Interviewer: The starting design is a 94-residue minibinder against a winged helix-turn-helix domain-containing protein from Burkholderiales.

Target: MQPKPFFMQNQFKEAAMLERSRQTVLNSADWLTVAQIAERTGSNQASLHELFGQWVRERRIFTICRDDVDYFPGYGLDAGAGWQPFKGLRTVLEVFGDARDGWGLAYWFLSANSFLEWE

Starting binder: MSSSSPFEPIREFLDERIEKVESRPADSPEGEAFKRQALRNLRAMKRAAEEASDAREFVRRLREHIPAAFSFADEEGFGRSGSIAFIFRTLDDL

Structure prediction before any mutation:
């Protein structure tokens, strides 16, 4: 038996924790807009915007959106290969499937990085 | 002769991290609890690097053992994620 009140409480707790973590996510890594990537690469911003949109649809990278601005994870982009997504990132997205949206993925990476980079 | 994992560079990186975390003093109950959790997670990642036969299995094991833990992630100072990029580059070389 699964009482509805307890199930709703668990989902509410997870959503509330995710909301509190969003600012921490944005502060925790180099989150890049298409404009910032275009500036670093000397690329046309409209063309790059279309390319990153295609990569999101192809599940090669993920994005988070805050205040109508899309941010891409700098740790998932290979600056030495023309700022293309790492292939390993696609492996992560395939393993997670639809279990996490972009914010959920960002939080998972933040949690993993907190152990790897703890000073 | 023992066979080395294809993830040996990641295993070595994790050994270095484990040693640094083991040697770090924890001056509060909260810090001690995080230190124990960090070591548990790092050791699980190291085991994944030792035992996984390919990148998909490695990532699957990481997903299983690294929950979306939230409590320590609020500290400022998690700026650059060089460790994540290093892991991705190693996976891309497989």
């Amino acid at each position: 038996m699964q009482p509805k009140p307890f199930f709703m409480q668990n989902q509410f707790k997870e959503a509330a924790m995710l909301e509190r973590s969003r600012q921490t996510v944005l502060n925790s890594a180099d989150w890049l807009t298409v404009a910032q990537i275009a500036e670093r690469t000397g690329s046309n911003q409209a063309s790059l915007h279309e390319l990153f949109g295609q990569w999101v649809r192809e599940r090669r990278i993920f994005t988070i959106c805050r205040d109508d601005v899309d941010y891409f994870p700098g740790y998932g982009l290979d600056a030495g290969a023309g700022w293309q997504p790492f292939k390993g990132l696609r492996t992560v997205l395939e393993v997670f499937g639809d279990a996490r949206d972009g914010w959920g993925l960002a939080y998972w990476f933040l949690s993993a990085n907190s152990f790897l980079e703890w000073e | 002769m023992s066979s080395s994992s294809p993830f040996e560079p990641i295993r070595e990186f994790l050994d270095e991290r484990i040693e640094k975390v083991e040697s770090r003093p924890a001056d509060s109950p909260e810090g001690e609890a995080f230190k124990r959790q960090a070591l548990r997670n790092l050791r699980a990642m190291k085991r994944a690097a030792e035992e996984a036969s390919d990148a998909r299995e490695f990532v699957r094991r990481l997903r299983e053992h690294i929950p979306a833990a939230f409590s320590f992630a609020d500290e400022e100072g998690f700026g650059r994620s060089g460790s994540i990029a290093f892991i991705f580059r190693t996976l891309d070389d497989l």

How does it sit?

Designer: Every structure and binding outcome here is a computed prediction, not a measurement. The binder's first two helices gather around target Phe115, Leu116 and Trp118. Its third lies against target Val95 and Trp108, a long loop follows, and its fourth covers target Tyr75 and Phe86.

Interviewer: Binder Arg63 touches target Val95 and Phe96, Ile66 touches target Trp108 and Ala112, and Leu91 touches target Gly88. Is the p.Arg63Leu, p.Ile66Leu, p.Leu91Phe mutant predicted to strengthen or weaken binding?

Designer: It is predicted to weaken it, so the start remains the current lead. Binder Leu63 reaches target Trp108, but hydrogen bonds to target Val95 and Trp108 disappear, while Phe91 finds no new partner. The lost bonds may outweigh the new packing.

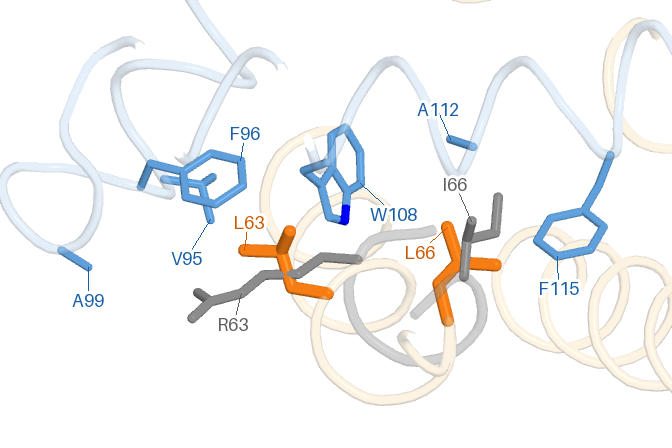
Mutations p.Arg63Leu and p.Ile66Leu near target Val95, Phe96 and Trp108, with old side chains gray, new ones orange and target residues blue. Here and below, any dashes link polar atoms that lie close in one sampled model; some don't hold up in repeat predictions, and the text doesn't count them.

Interviewer: Binder Phe70 makes a backbone hydrogen bond to target Tyr107. What is expected of p.Phe70Pro relative to the current lead?

Designer: Likely comparable binding, and it isn't kept. Proline only grazes target Tyr107 and Ser111. The hydrogen bond goes, which suggests it is dispensable.

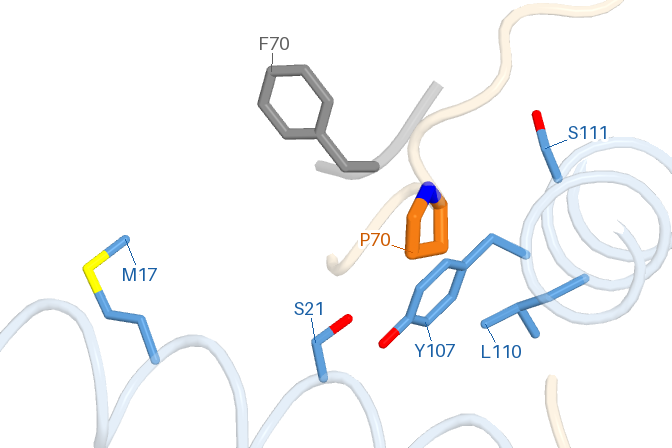
Mutation p.Phe70Pro near target Tyr107, Leu110 and Ser111.

Interviewer: Binder Arg17 hydrogen-bonds to the backbone of target Leu116 and Trp118, Phe34 meets target Ser114, Phe115 and Trp118, and Ala85 meets target Phe86. How do p.Arg17Gln, p.Phe34Leu and p.Ala85Ser affect affinity?

Designer: Predicted affinity decreases sharply, and no reliable pose emerges. Shortening two side chains around target Trp118 may loosen an anchor, though no mutation is isolated.

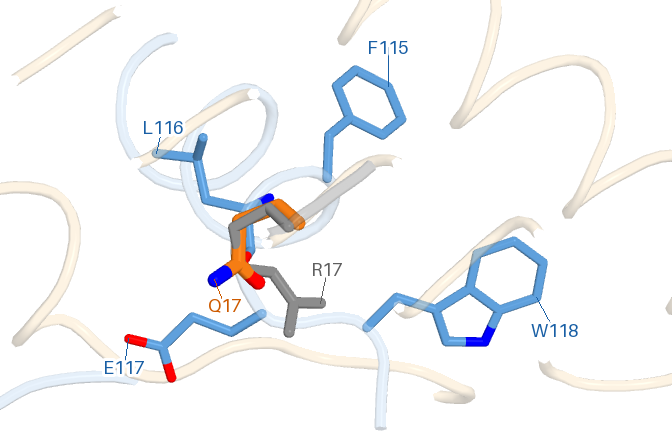
Mutation p.Arg17Gln near target Leu116 and Trp118.

Interviewer: Binder Lys35 lies against target Trp118. Does p.Lys35Tyr strengthen or weaken binding?

Designer: It is predicted to weaken it. Tyrosine still meets the tryptophan, but binder Phe34 and Gln37 lose target Phe115. The bulky ring probably disturbs its neighbours' fit.

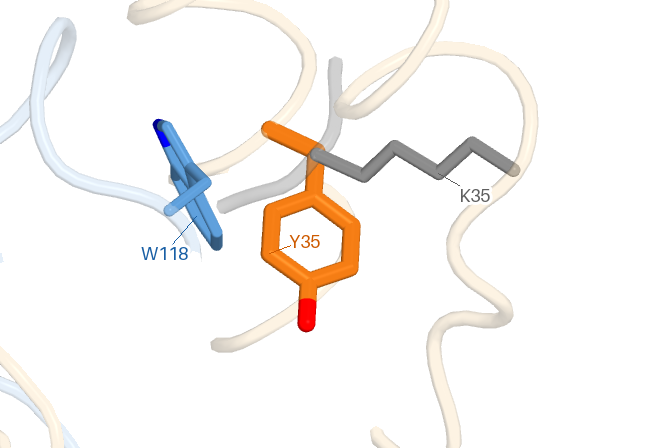
Mutation p.Lys35Tyr beside target Trp118.

Interviewer: Binder Ser81 touches target Tyr75, and Phe88 fills a largely hydrophobic patch including target Phe86, Leu89, Val92 and Phe109. What is expected of p.Ser81Phe with p.Phe88Arg?

Designer: Binding is likely greatly impaired. The pose shifts, binder Phe81 meets target Thr24 and Leu110, and Arg88 retains only target Phe86. A charge plausibly suits that patch poorly, although bulk at position 81 could also contribute.

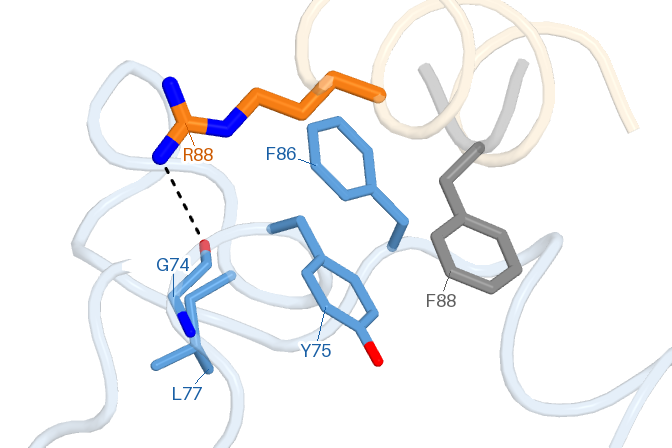
Mutation p.Phe88Arg near target Tyr75 and Phe86, with the old binder laid onto the new pose.

Interviewer: Binder Ile66 rests on target Trp108 and Ala112, and Gly79 pairs backbone to backbone with target Ala29. How do p.Ile66Met and p.Gly79Ala affect affinity?

Designer: There is no discernible predicted effect, and neither is kept. Binder Met66 trades packing against target Trp108 for Phe115, and Ala79 loses the backbone pairing. Gains and losses may cancel.

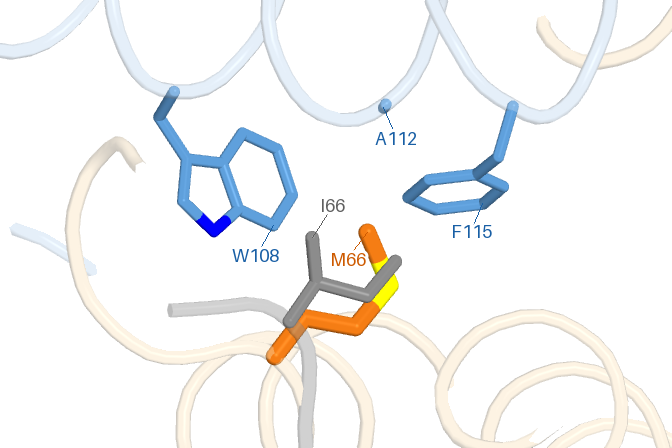
Mutation p.Ile66Met near target Trp108, Ala112 and Phe115.

Interviewer: Binder Arg17 holds the target backbone, while Arg80 and Gly82 only brush the surface around target Glu117. Do p.Arg17Glu, p.Arg80Ser and p.Gly82Ser strengthen or weaken binding?

Designer: They are predicted to weaken it greatly, leaving no dependable pose. Glutamate cannot donate arginine's hydrogen bonds to backbone carbonyls. Both mutants lacking binder Arg17 fare badly, which implicates it without isolating it.

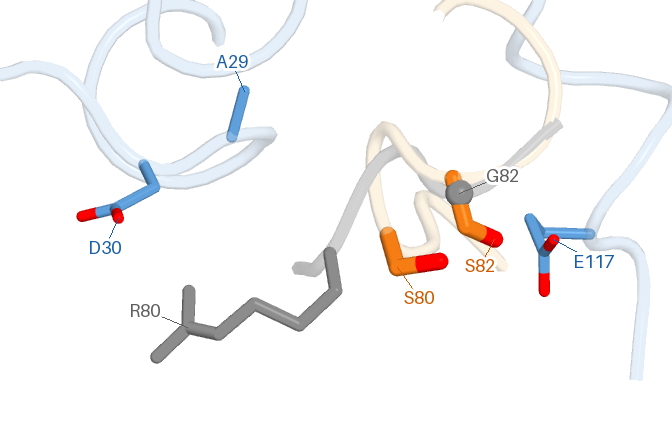
Mutations p.Arg80Ser and p.Gly82Ser near target Ala29, Asp30 and Glu117.

Interviewer: What is expected of p.Arg80Tyr alone, at that lightly engaged loop position?

Designer: Likely comparable binding, so the current lead stands. Tyrosine settles against target Ala29 and binder Asp74 gains a salt bridge to target Arg20, but loop hydrogen bonds to target Trp108 and Ser111 go. It looks like an even trade.

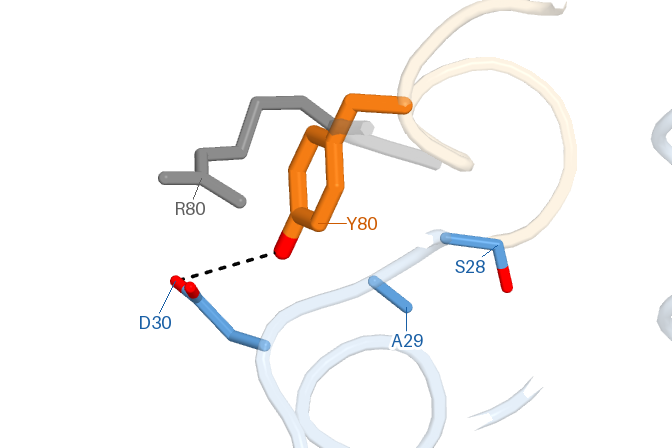
Mutation p.Arg80Tyr near target Ser28, Ala29 and Asp30.

Interviewer: Binder Pro67 skims target Trp108 and Ser111. How does p.Pro67Thr affect affinity?

Designer: Predicted affinity increases, and this becomes the current lead. Threonine hardly reaches target Ser111, so contacts don't explain the gain. Removing proline's backbone restraint may let the loop settle.

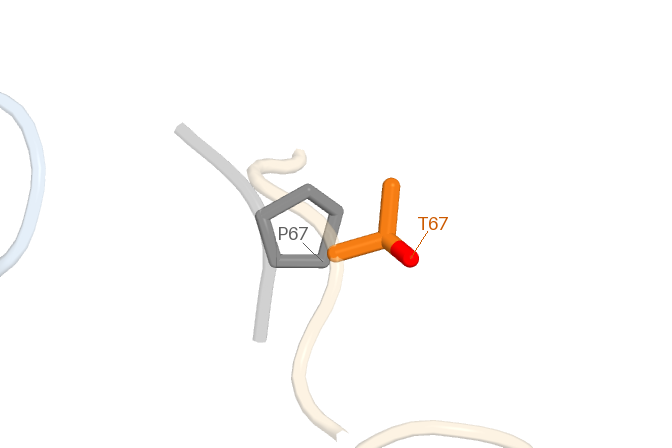
Mutation p.Pro67Thr, with no target residue close enough to draw.

Interviewer: Binder Phe70 now rests on target Tyr107 and Leu110, Ala73 has no steady partner, and Ala85 grazes target Tyr75 and Phe86. Do p.Phe70Pro, p.Ala73Ile and p.Ala85Ser strengthen or weaken binding?

Designer: They are predicted to strengthen it, and all carry forward. Binder Pro70 nestles against target Ser111, Ser114 and Phe115, Ile73 makes only glancing contact, and Ser85 hydrogen-bonds to the backbone of target Tyr75. Proline alone was neutral earlier, so any benefit from it probably depends on the other changes.

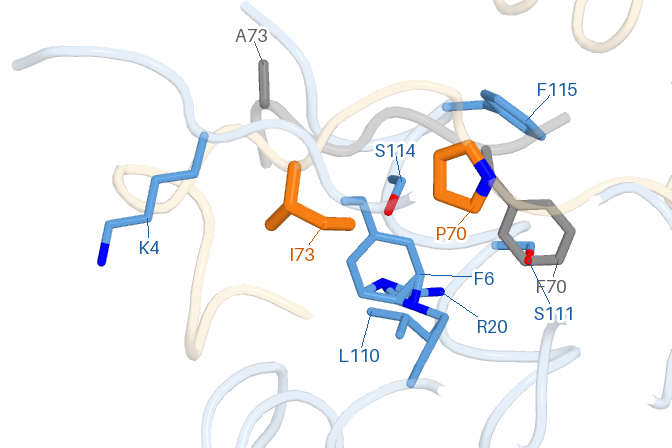
Mutations p.Phe70Pro and p.Ala73Ile near target Leu110, Ser111, Ser114 and Phe115.

Interviewer: Binder Thr67 has no steady contact, while Ser83 touches target Leu116 and hydrogen-bonds to target Glu117. What is expected of p.Thr67Arg with p.Ser83Glu?

Designer: Binding is likely severely impaired. Binder Arg67 finds no partner, and Glu83 loses the hydrogen bonds while placing a negative charge beside target Glu117. Repulsion is the likeliest explanation.

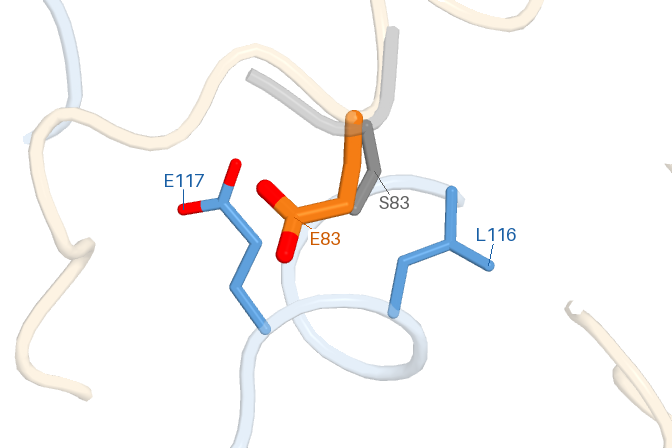
Mutation p.Ser83Glu beside target Leu116 and Glu117.

Interviewer: Next to binder Thr67, Ala68 brushes target Ser111 and Phe115. How do p.Thr67His and p.Ala68Leu affect affinity?

Designer: Modelled affinity decreases. Histidine contributes little contact. Leucine reaches target Arg100, Tyr107 and Trp108, but binder Ile66 loses its hydrogen bond to target Trp108 and its contact with target Ala112. The added packing may pull the loop out of place.

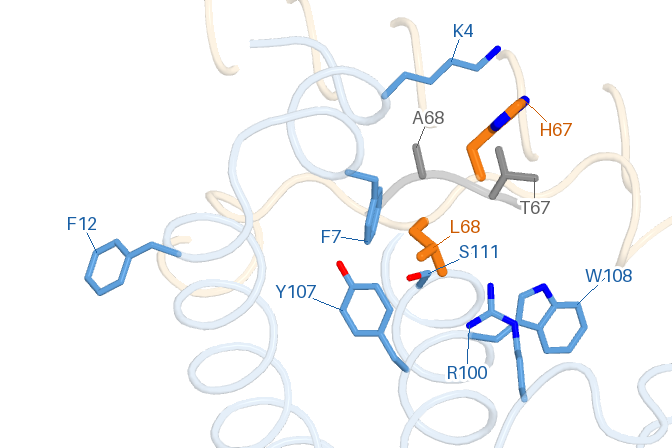
Mutations p.Ala68Leu and p.Thr67His near target Arg100, Tyr107 and Trp108.

Interviewer: Binder Gly77 has no steady partner, and Phe88 occupies the patch around target Phe86 and Leu89. Do p.Gly77Ala and p.Phe88Leu strengthen or weaken binding?

Designer: They are predicted to strengthen it, and both join the current lead. Binder Ala77 meets target Glu117. The leucine keeps only target Phe86 and Leu89, but binder Ile84, Ser85 and Leu91 gain contacts. A smaller hydrophobe may seat the helix better, or alanine may steady the loop.

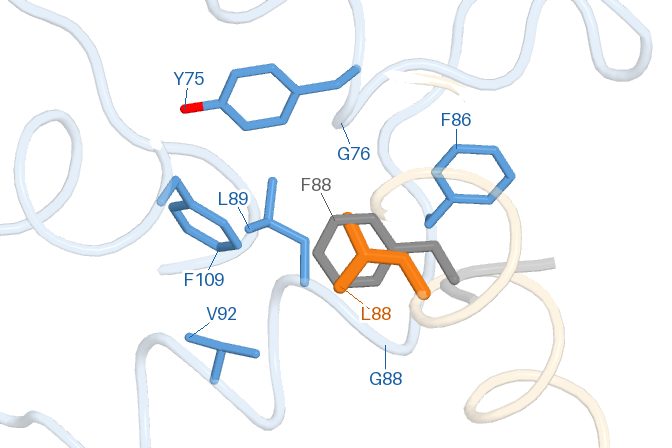
Mutation p.Phe88Leu near target Phe86, Leu89 and Phe109.

Interviewer: Binder Gln37 touches target Phe115, Ala69 skims target Ser111, and Arg80 now forms a salt bridge with target Glu117. What is expected of p.Gln37Asp, p.Ala69Thr and p.Arg80Ile?

Designer: Likely impaired binding. Binder Thr69 and Ile80 gain backbone hydrogen bonds to target Tyr107 and Ser28, respectively, but the salt bridge goes, Asp37 nearly leaves target Phe115, and binder Pro70 loses its packing. Those losses probably dominate.

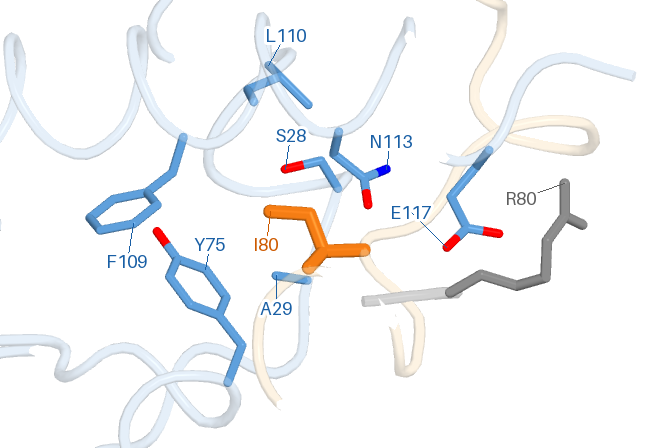
Mutation p.Arg80Ile near target Ser28, Asn113 and Glu117.

Interviewer: Binder Phe34, Ile66 and Leu88 sit by target Trp118, Trp108 and Phe86, respectively. How do p.Phe34His, p.Ile66Ala and p.Leu88Asp affect affinity?

Designer: Computed affinity decreases steeply, and the binder can't be placed reliably. Stripping hydrophobic surface from separate patches, and charging one of them, is presumably too much.

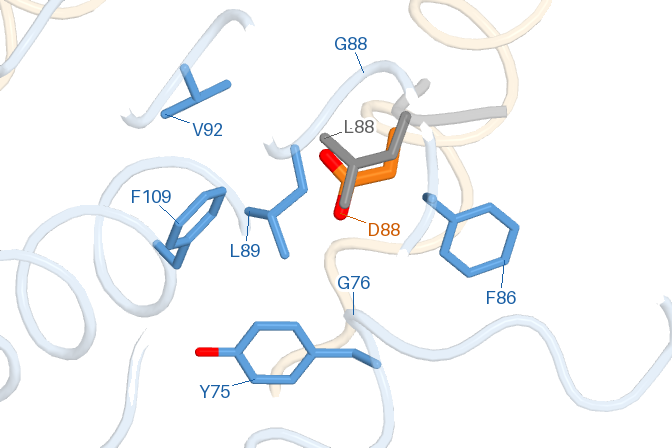
Mutation p.Leu88Asp near target Phe86, Leu89 and Phe109.

Interviewer: Binder Gln37 meets target Phe115, Ser81 meets target Tyr75, and Ser83 holds target Leu116 and Glu117. Do p.Gln37Leu, p.Ser81Gly and p.Ser83Gly strengthen or weaken binding?

Designer: Neither; predicted binding stays about the same, and they aren't kept. Leucine still touches target Phe115, and both glycines make backbone hydrogen bonds to target Glu117, perhaps compensating for the missing serine side chains.

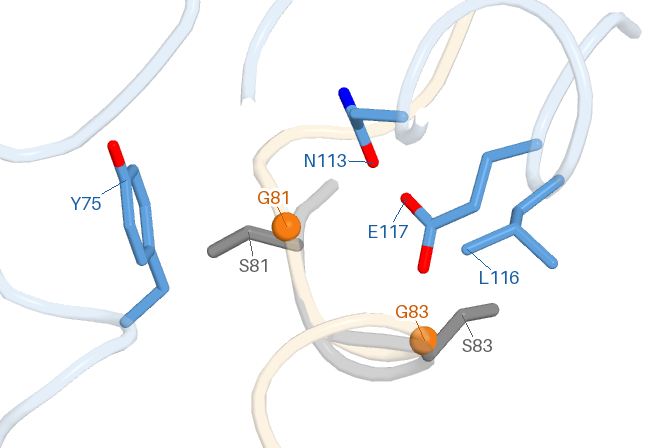
Mutations p.Ser81Gly and p.Ser83Gly near target Tyr75, Asn113 and Glu117.

Interviewer: Binder Leu42 touches target Phe115 and Leu116, Gly82 grazes target Glu117, and Leu88 touches target Phe86 and Leu89. What is expected of p.Leu42Ala, p.Gly82Glu and p.Leu88Phe?

Designer: Likely impaired binding. Phenylalanine regains broad contact, but binder Ala42 loses target Leu116, and Glu82, despite a backbone hydrogen bond, brings like charge near target Glu117. Any of these changes could contribute.

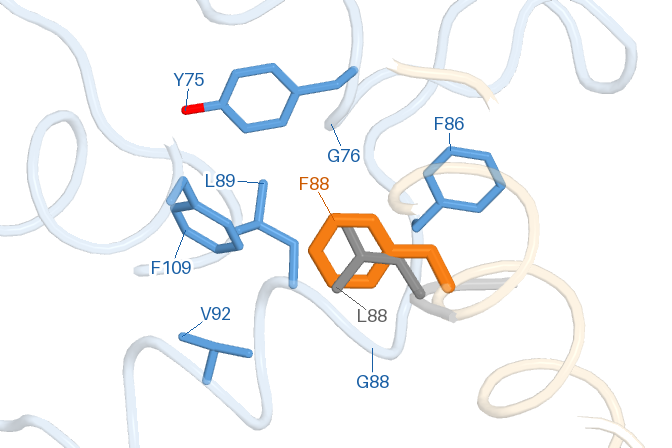
Mutation p.Leu88Phe near target Gly76, Phe86, Leu89 and Phe109.

Interviewer: Binder Ala38 lies against target Phe115, and Ser83 against target Leu116 and Glu117. How do p.Ala38Arg and p.Ser83Gly affect affinity?

Designer: Predicted affinity decreases. Arginine reaches the backbone of target Glu117 and glycine keeps a backbone hydrogen bond, but binder Phe34 loses target Phe115 and Trp118. Since the glycine appeared in a neutral mutant, crowding by arginine is the likelier cause.

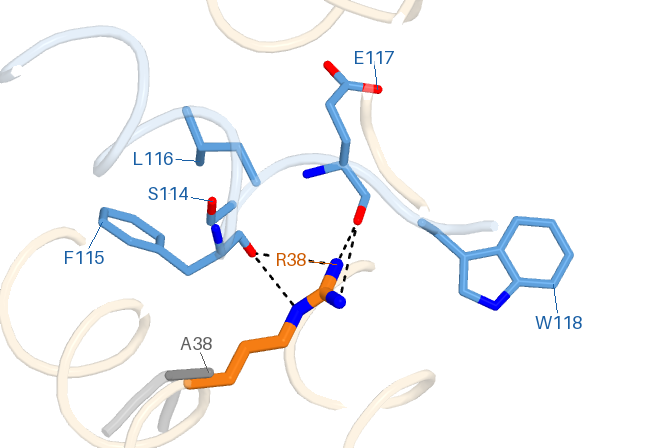
Mutation p.Ala38Arg near target Phe115, Glu117 and Trp118.

Interviewer: Which design comes out best overall?

Designer: The one carrying p.Pro67Thr, p.Phe70Pro, p.Ala73Ile, p.Gly77Ala, p.Ala85Ser and p.Phe88Leu. It is predicted to bind far better than the start, with a confidently modelled interface.

Final binder: MSSSSPFEPIREFLDERIEKVESRPADSPEGEAFKRQALRNLRAMKRAAEEASDAREFVRRLREHITAAPSFIDEEAFGRSGSISFILRTLDDL

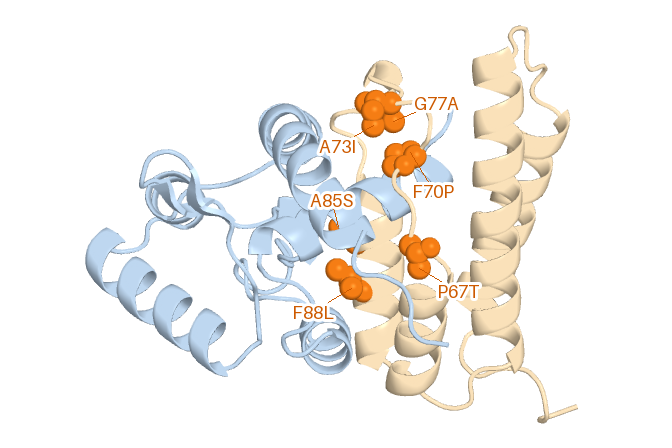
The final complex, with the target pale blue, the binder pale orange and side chains that differ from the start as orange spheres.

Interviewer: What does this target want from a binder?

Designer: Around target Phe115, Leu116 and Trp118, the predictions favor a hydrogen-bond donor, binder Arg17, with hydrophobic Phe34 and Leu42, slender Lys35 and small Ala38. Around target Val95 and Trp108, they favor keeping the hydrogen bonds and packing of binder Arg63 and Ile66. At target Phe86 and Leu89 they favor a hydrophobe, binder Leu88, with Ser85 bonding to the nearby target backbone.

Target Glu117 pairs well with the binder's positive Arg80 and small, uncharged residues at 82 and 83. In the binder loop, the favored combination is Thr67, Pro70, Ile73 and Ala77, though only Thr67 shows a predicted gain by itself.

The predictions argue against acids near target Glu117, charge at binder position 88, extra bulk at binder positions 35 and 38, and new contacts that displace established ones.